Nanobody design against a DUF4494 domain-containing protein

The site on this DUF4494 domain-containing protein posed a problem of mixed chemistry. Nonpolar side chains lay among acidic and basic ones, so a binder had to cover greasy surface without burying charges that lacked partners.

Target sequence: MDEKFFVAKLTFSLPDENTGKMKKVREEKLVKGYSVTDVEAKVTEKYQNFTQDWRITAVSESKIDEVFQ

Starting nanobody (VHH, 125 residues): QVQLVESGGGSVQAGGSLRLSCVASGDTFIIDAMGWFRQAPGKEREGVAALNVSTGSTYYADSVKGRFTVSLDNAKNTVYLQMNSLKPEDTALYYCAASLIASGDLLNRYRYQYWGQGTQVTVSA

A model of the two together, with the target as the first chain:
């Protein structure tokens, strides 16, 4: 069974250095996995020790077939 | 869990150079960014230099740009800070830090979840 590319969207809650107020910081990750559930588990494992609020907001299969480098 | 250990600090005269090292151990595969911060007595900890591990992009505080270089040796899990043309105002305790996120302002200390104990840099006139 071949892995596919997925896009995982995340938000993190971090203080803004200039104002000190909490801001959401967004990241998108391209992740290889077998399913939405598999990718969610991989991302959760990576960020499980993050000490401030964070969440996965979406995981979806990507149309990307290849990362050309 | 990630552990960070700094080394390479010391005393040097103005105009001199030092190279700081920071060895990361533990679950290093989760690290998305590495940074160097410094704290002088009576001041808040400030970002000095940072590196996005995935892209290799580097970022510097204006006060050190052109004088300091951050680099990463992935094979040794070691980040370096080459400090050239040192000034007395560079005197501080220098901390290595690691972040699980790589977006946003990598000189913002609140991005960083793991910290070393620091290594002292003293620059005399």
């Amino acid at each position: 069974m071949d892995e596919k590319f997925f896009v995982a969207k995340l938000t993190f809650s971090l203080p803004d250095e200039n104002t000190g107020k909490m801001k959401k910081v967004r990241e998108e990750k391209l992740v290889k996995g077998y399913s939405v559930t598999d990718v969610e588990a991989k991302v959760t494992e990576k960020y499980q020790n993050f000490t401030q609020d964070w969440r996965i907001t979406a995981v979806s299969e990507s149309k990307i077939d290849e990362v050309f480098q | 869990q990630v552990q960070l250990v700094e080394s390479g600090g010391g005393s040097v005269q103005a105009g001199g150079s030092l190279r700081l090292s920071c060895v990361a151990s533990g679950d290093t595969f989760i690290i998305d960014a590495m940074g160097w911060f410094r704290q002088a007595p009576g001041k808040e900890r400030e970002g000095v230099a940072a590196l996005n591990v995935s892209t290799g992009s580097t970022y510097y505080a204006d006060s050190v740009k052109g004088r300091f270089t951050v680099s990463l040796d992935n094979a040794k899990n070691t980040v370096y800070l080459q400090m050239n043309s040192l000034k007395p105002e560079d005197t501080a305790l220098y901390y290595c830090a690691a972040s699980l996120i790589a977006s946003g302002d990598l000189l913002n200390r609140y991005r960083y979840q793991y910290w070393g104990q620091g290594t002292q840099v003293t620059v005399s006139a």

All structures and binding effects described here were inferred by computation, and none was observed experimentally. Numbering runs sequentially along each chain and follows no antibody scheme. A script chose the replacements, always in the nanobody, and each mutant was built on and compared with the best design so far, called the template. The first template could not be placed on the target with confidence.

The CDR3 mutant S103Q ranked worse. Glutamine offered a longer polar side chain, but neither version had a reliable pose, so no contact could explain the decline.

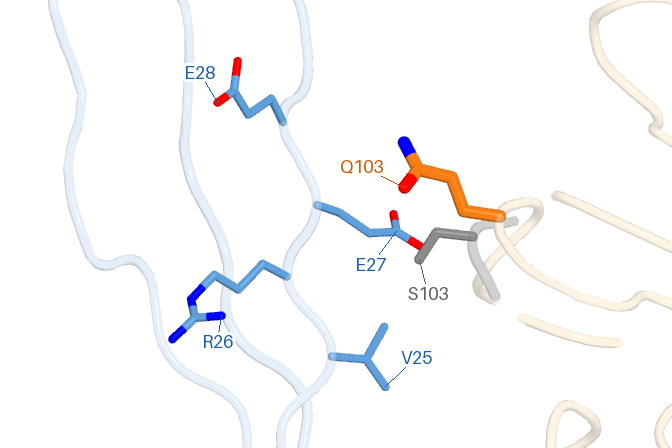
S103Q near target V25, R26, E27 and E28, with the old side chain gray, the new one orange and target residues blue. Dashes in these pictures mark polar contacts in a single prediction; the text follows the consensus of the predictions, so the two can differ.

With D32R/Y110M, predicted affinity fell. The pair reversed a CDR1 charge and removed a CDR3 aromatic ring. Placement stayed uncertain, and the two effects could not be separated.

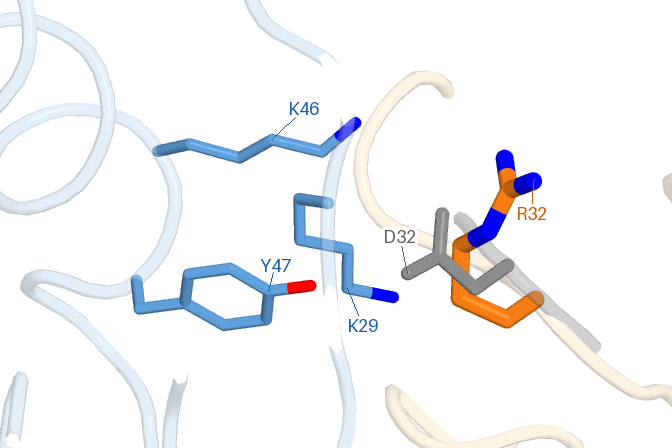
D32R with target K29, K46 and Y47.

S103A left the ranking essentially unchanged and was not kept. Removing the serine hydroxyl cost nothing evident, although the binding mode was still undefined.

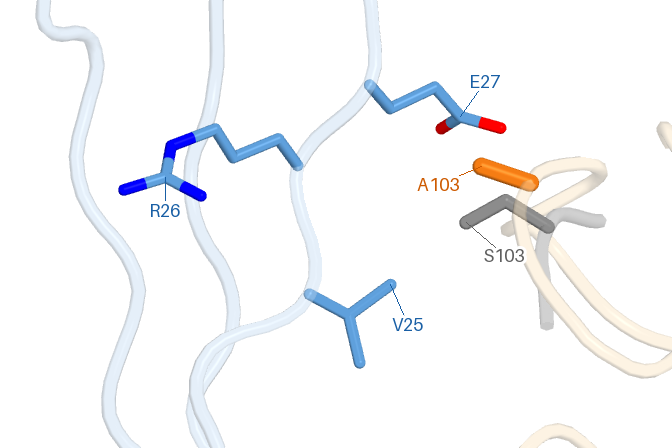
S103A beside target V25, R26 and E27.

I101Y was predicted to destabilize the complex. It exchanged a branched aliphatic side chain in CDR3 for a larger aromatic one, but without a dependable pose any clash was conjecture.

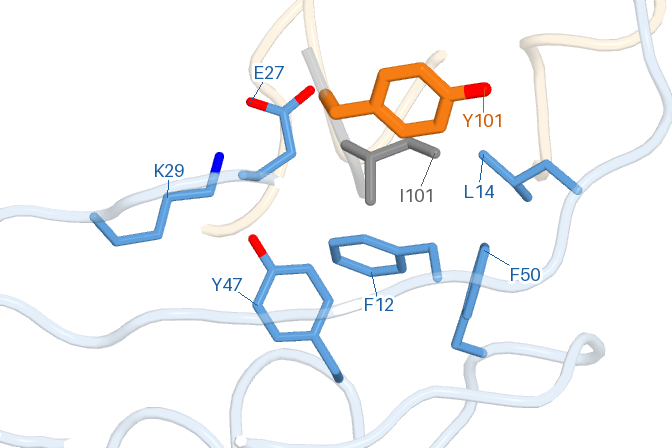
I101Y with target F12, L14, E27, K29, Y47 and F50.

R109E/Q113N also ranked worse. A positive CDR3 charge became negative and an amide side chain was shortened, while the nanobody's position remained unresolved.

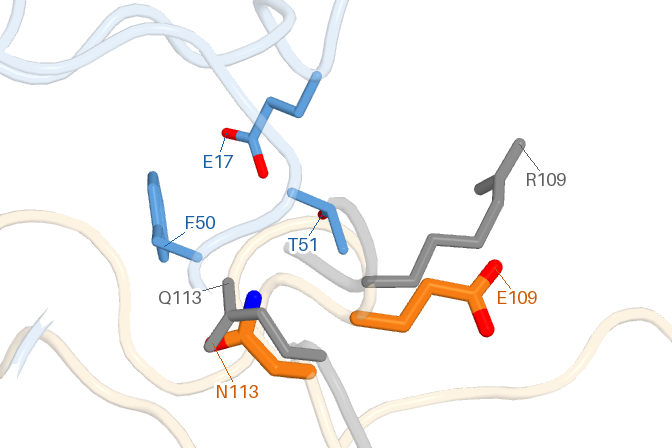
R109E/Q113N with target E17, F50 and T51.

Predicted affinity fell for D32S/S103Y. This mutant gave up the CDR1 carboxylate and added bulk to CDR3, again with no trustworthy contacts to show which mattered.

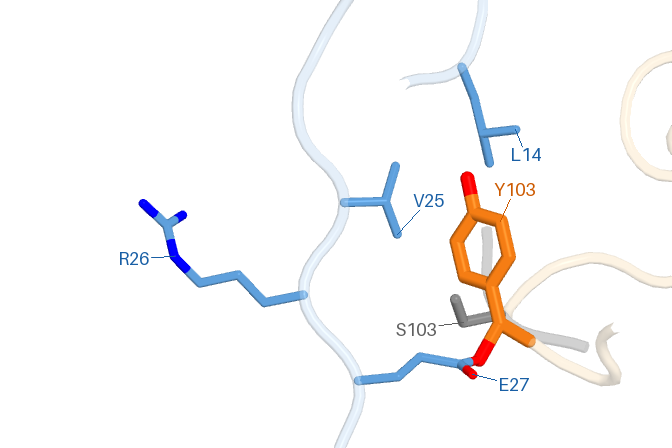
S103Y beside target L14, V25, R26 and E27.

N108P ranked better and became the template. A defined pose now appeared, although the proline itself made no persistent contact with the target. Proline restricts backbone rotation, so it may have held CDR3 in a suitable shape. In this pose the loop lay against a target strand and reached toward target L14 and D16, while nanobody D32 in CDR1 was one of the positions earlier mutants had altered without a pose to judge them by.

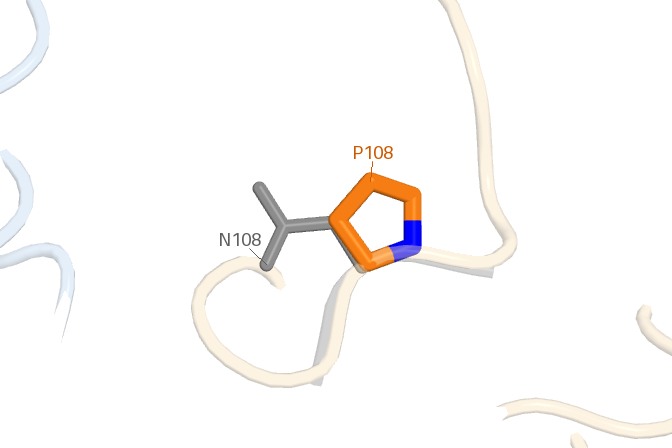
N108P, with the old binder superimposed on the new pose and no target residue near enough to draw.

L106E/Y110A ranked far worse, and the pose became unreliable. Nanobody Y110 had rested on target L14, D16 and K23, a surface that alanine was too small to cover. L106 had no lasting target contact, but a charge there could have disturbed the loop itself, so either replacement might have been responsible.

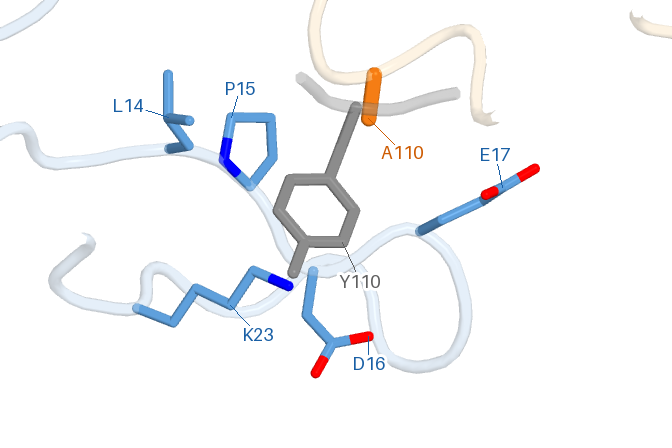
Y110A with target L14, P15, D16, E17 and K23.

For A102N/S103F, predicted affinity fell sharply. The backbone of nanobody A102 had hydrogen-bonded to target E27, while S103 lay against E27 and bonded to the backbone of target R26. No convincing pose survived. Such bonds require close approach, which the larger side chains plausibly obstructed.

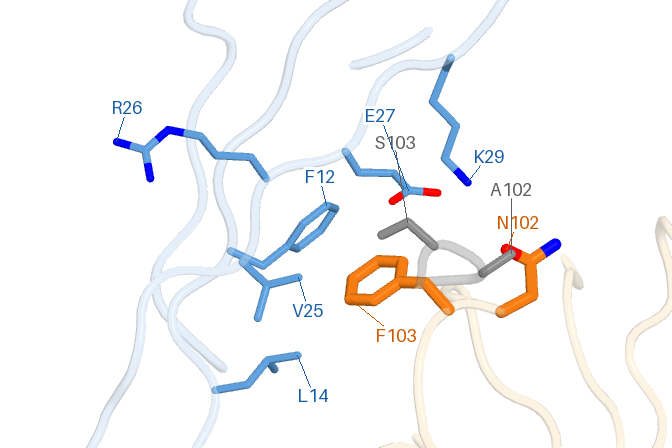
A102N/S103F with target F12, L14, V25, R26, E27 and K29.

Y110T ranked worse. Threonine gave up the tyrosine's contacts with target L14, D16 and K23, instead hydrogen-bonding to the backbone of P15 and touching P15 and E17. Nanobody I101 replaced L100 against target F50, S103 gained a backbone bond to target E27, and P108 reached target E17. In this template, the new contacts apparently did not repay the lost ones.

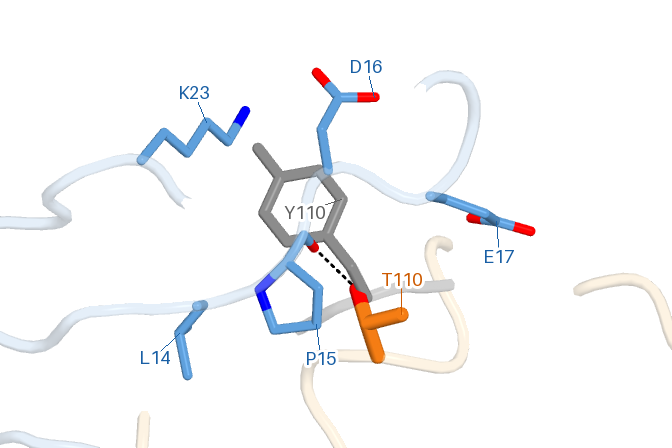
Y110T with target L14, P15, D16, E17 and K23.

F29P in CDR1 was predicted to stabilize the complex and was carried forward. The phenylalanine had only grazed target K46, and the proline made no consistent contact. Nanobody I30 lost its packing on K46, but I101 gained target F50, and S103 added backbone and side-chain hydrogen bonds to target E27. The benefit therefore seemed indirect, perhaps a change in CDR1 shape that let CDR3 seat better.

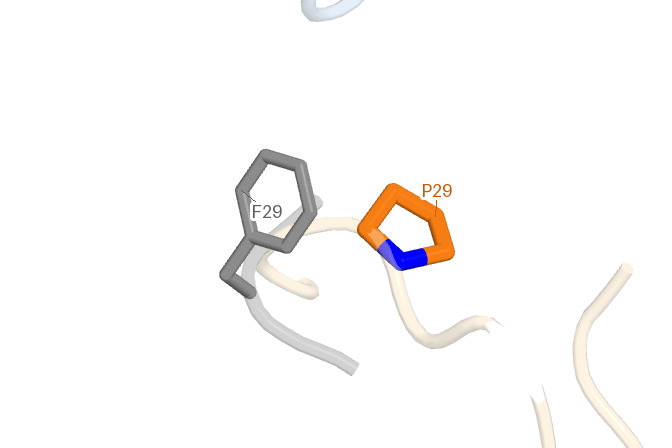
F29P, with the previous binder overlaid on the new pose and no target residue within drawing range.

Predicted affinity rose with I30Y/I101L, which became the template. Nanobody Y30 lay against target K46, where isoleucine had made a backbone hydrogen bond; an aromatic face suits the long hydrocarbon stem of lysine. L101 kept target F12 and F50 and traded L14 for V25 and E27, while S103 lost its bond to target R26. Leucine branches farther from the backbone than isoleucine and may have fitted this patch better, but neither replacement was tested alone.

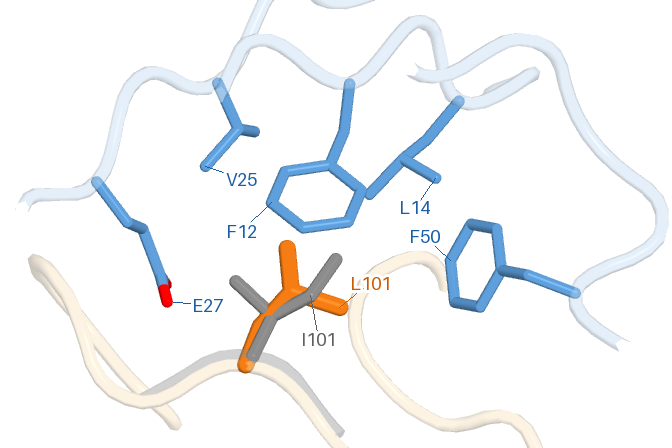
I101L with target F12, L14, V25, E27 and F50.

L101R/S103N ranked far worse and left no credible pose. Arginine put a charge where leucine had covered target F12, V25 and F50, and asparagine enlarged the serine that bonded to target E27. Either could have disrupted the center of the interface.

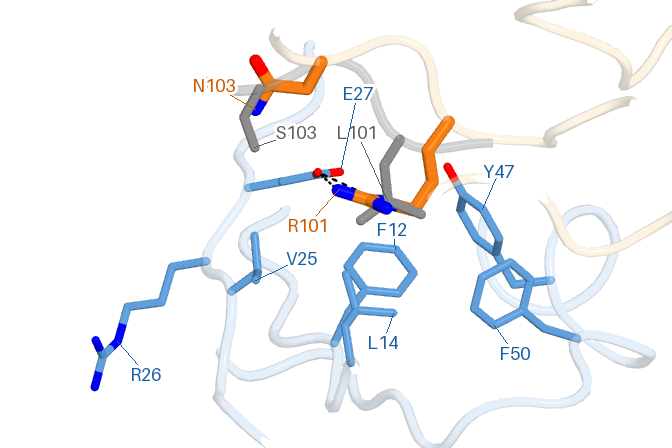
L101R/S103N with target F12, L14, V25, R26, E27, Y47 and F50.

S103L was predicted to destabilize the complex. Leucine retained the backbone bond and packing with target E27 but could not supply the side-chain hydrogen bond. Nanobody L101 also lost target V25 and F50, and R111 lost V25, suggesting that the extra bulk displaced neighboring parts of the loop.

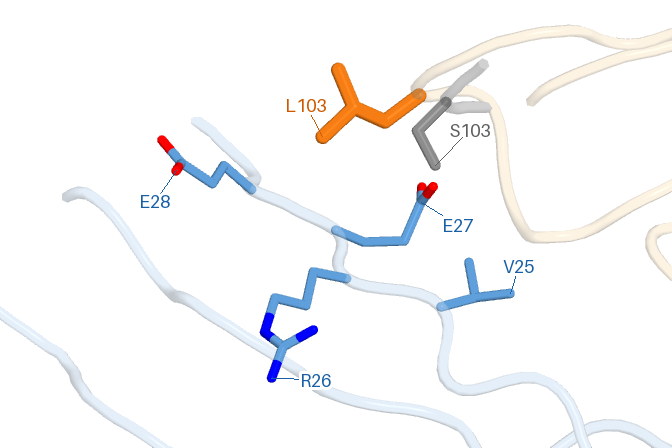
S103L beside target V25, R26, E27 and E28.

Y30R/L101I ranked worse. Nanobody R30 made a backbone bond to target K46 in place of the tyrosine's packing, and brought a positive charge near that lysine. I101 returned to target F12, L14 and F50, leaving V25 and E27. New contacts from nanobody P29 to target K46 and from S103 to the R26 backbone evidently did not compensate. The result supported the Y30 and L101 pair without distinguishing their contributions.

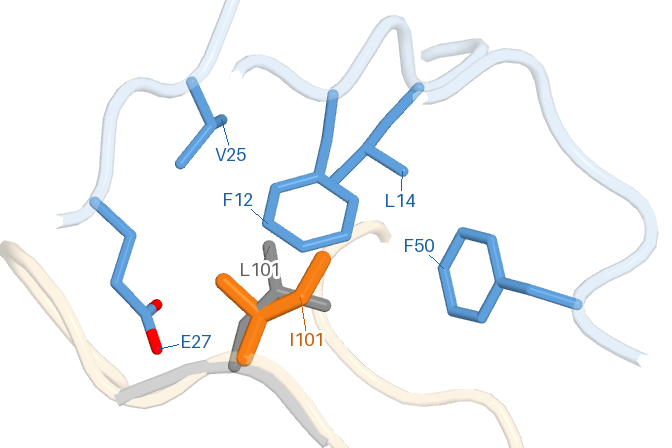
L101I with target F12, L14, V25, E27 and F50.

With D32E, predicted affinity fell steeply and confidence in the pose was lost. Nanobody D32 had formed salt bridges with target K29 and K46 while sitting close to the like-charged E27. Glutamate preserved the charge but added a methylene, which may have misaligned the bridges or increased repulsion from E27.

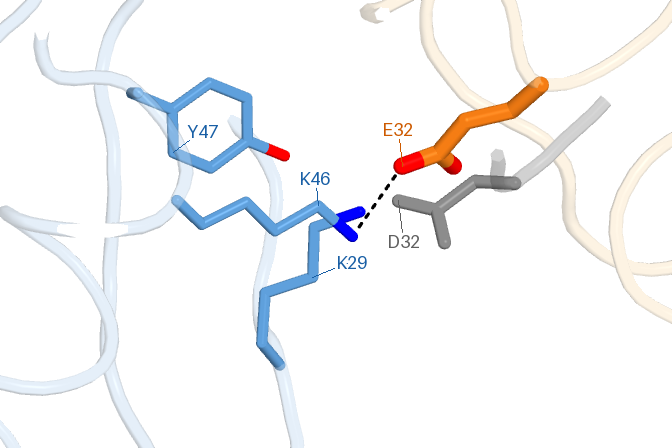
D32E with target K29, K46 and Y47.

Y110T/R111K ranked better and was kept. Threonine again left target L14, D16 and K23 to bond with the P15 backbone and pack against P15 and E17. This time nanobody K111 lay on target L14, whereas arginine had touched V25, and L101 likewise shifted from V25 to L14. Nanobody P108 met target E17, and R109 gained a backbone bond to it. Renewed coverage of L14 may explain why threonine was now acceptable. However, the template had also changed since Y110T was tried alone, so K111 could not be given sole credit.

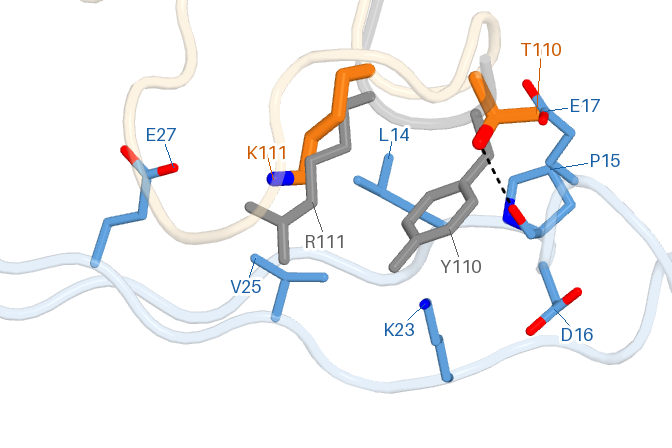
Y110T/R111K with target L14, P15, D16, E17, K23, V25 and E27.

This mutant was the best design overall. It carried F29P/I30Y/I101L/N108P/Y110T/R111K, ranked far better than the start, and had a confidently predicted interface.

Final sequence: QVQLVESGGGSVQAGGSLRLSCVASGDTPYIDAMGWFRQAPGKEREGVAALNVSTGSTYYADSVKGRFTVSLDNAKNTVYLQMNSLKPEDTALYYCAASLLASGDLLPRTKYQYWGQGTQVTVSA

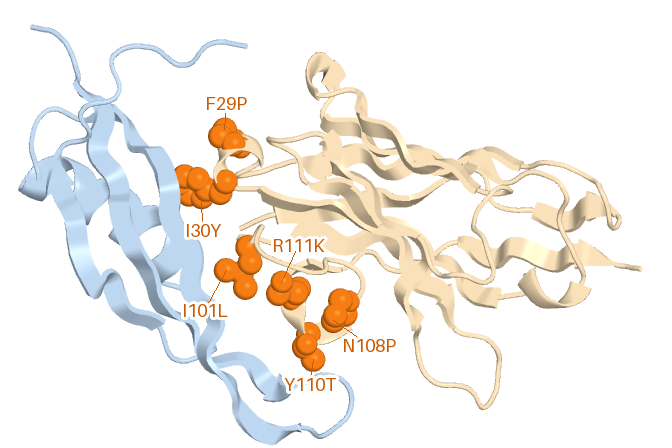
The whole final complex, with the target pale blue, the binder pale orange and side chains that differ from the start as orange spheres.

The predictions favored a nonpolar center surrounded by closely fitted polar contacts. At the center, they favored leucine at nanobody position 101 against target F12, L14 and F50, flanked by L100 on target Y47 and Q113 on F50. Small residues at 102 and 103 allowed backbone bonds to target E27, with serine at 103 adding a side-chain bond. In CDR1, the preferred arrangement was a short acid, D32, between target K29 and K46, and an aromatic Y30 on K46. At the target's P15 and E17, nanobody R109 supplied a salt bridge to E17 and T110 a bond to the P15 backbone, with K111 covering target L14. Prolines at nanobody positions 29 and 108 each helped, probably through loop shape.

The predictions argued against enlarging nanobody residue 103, lengthening D32, or shrinking Y110 without other changes. Tyrosine at 101 was also disfavored, though before any pose was defined. Arginine at 30 or 101 and charge reversal at 32 or 109 appeared only in double mutants that ranked worse, so the case against each of them was less direct.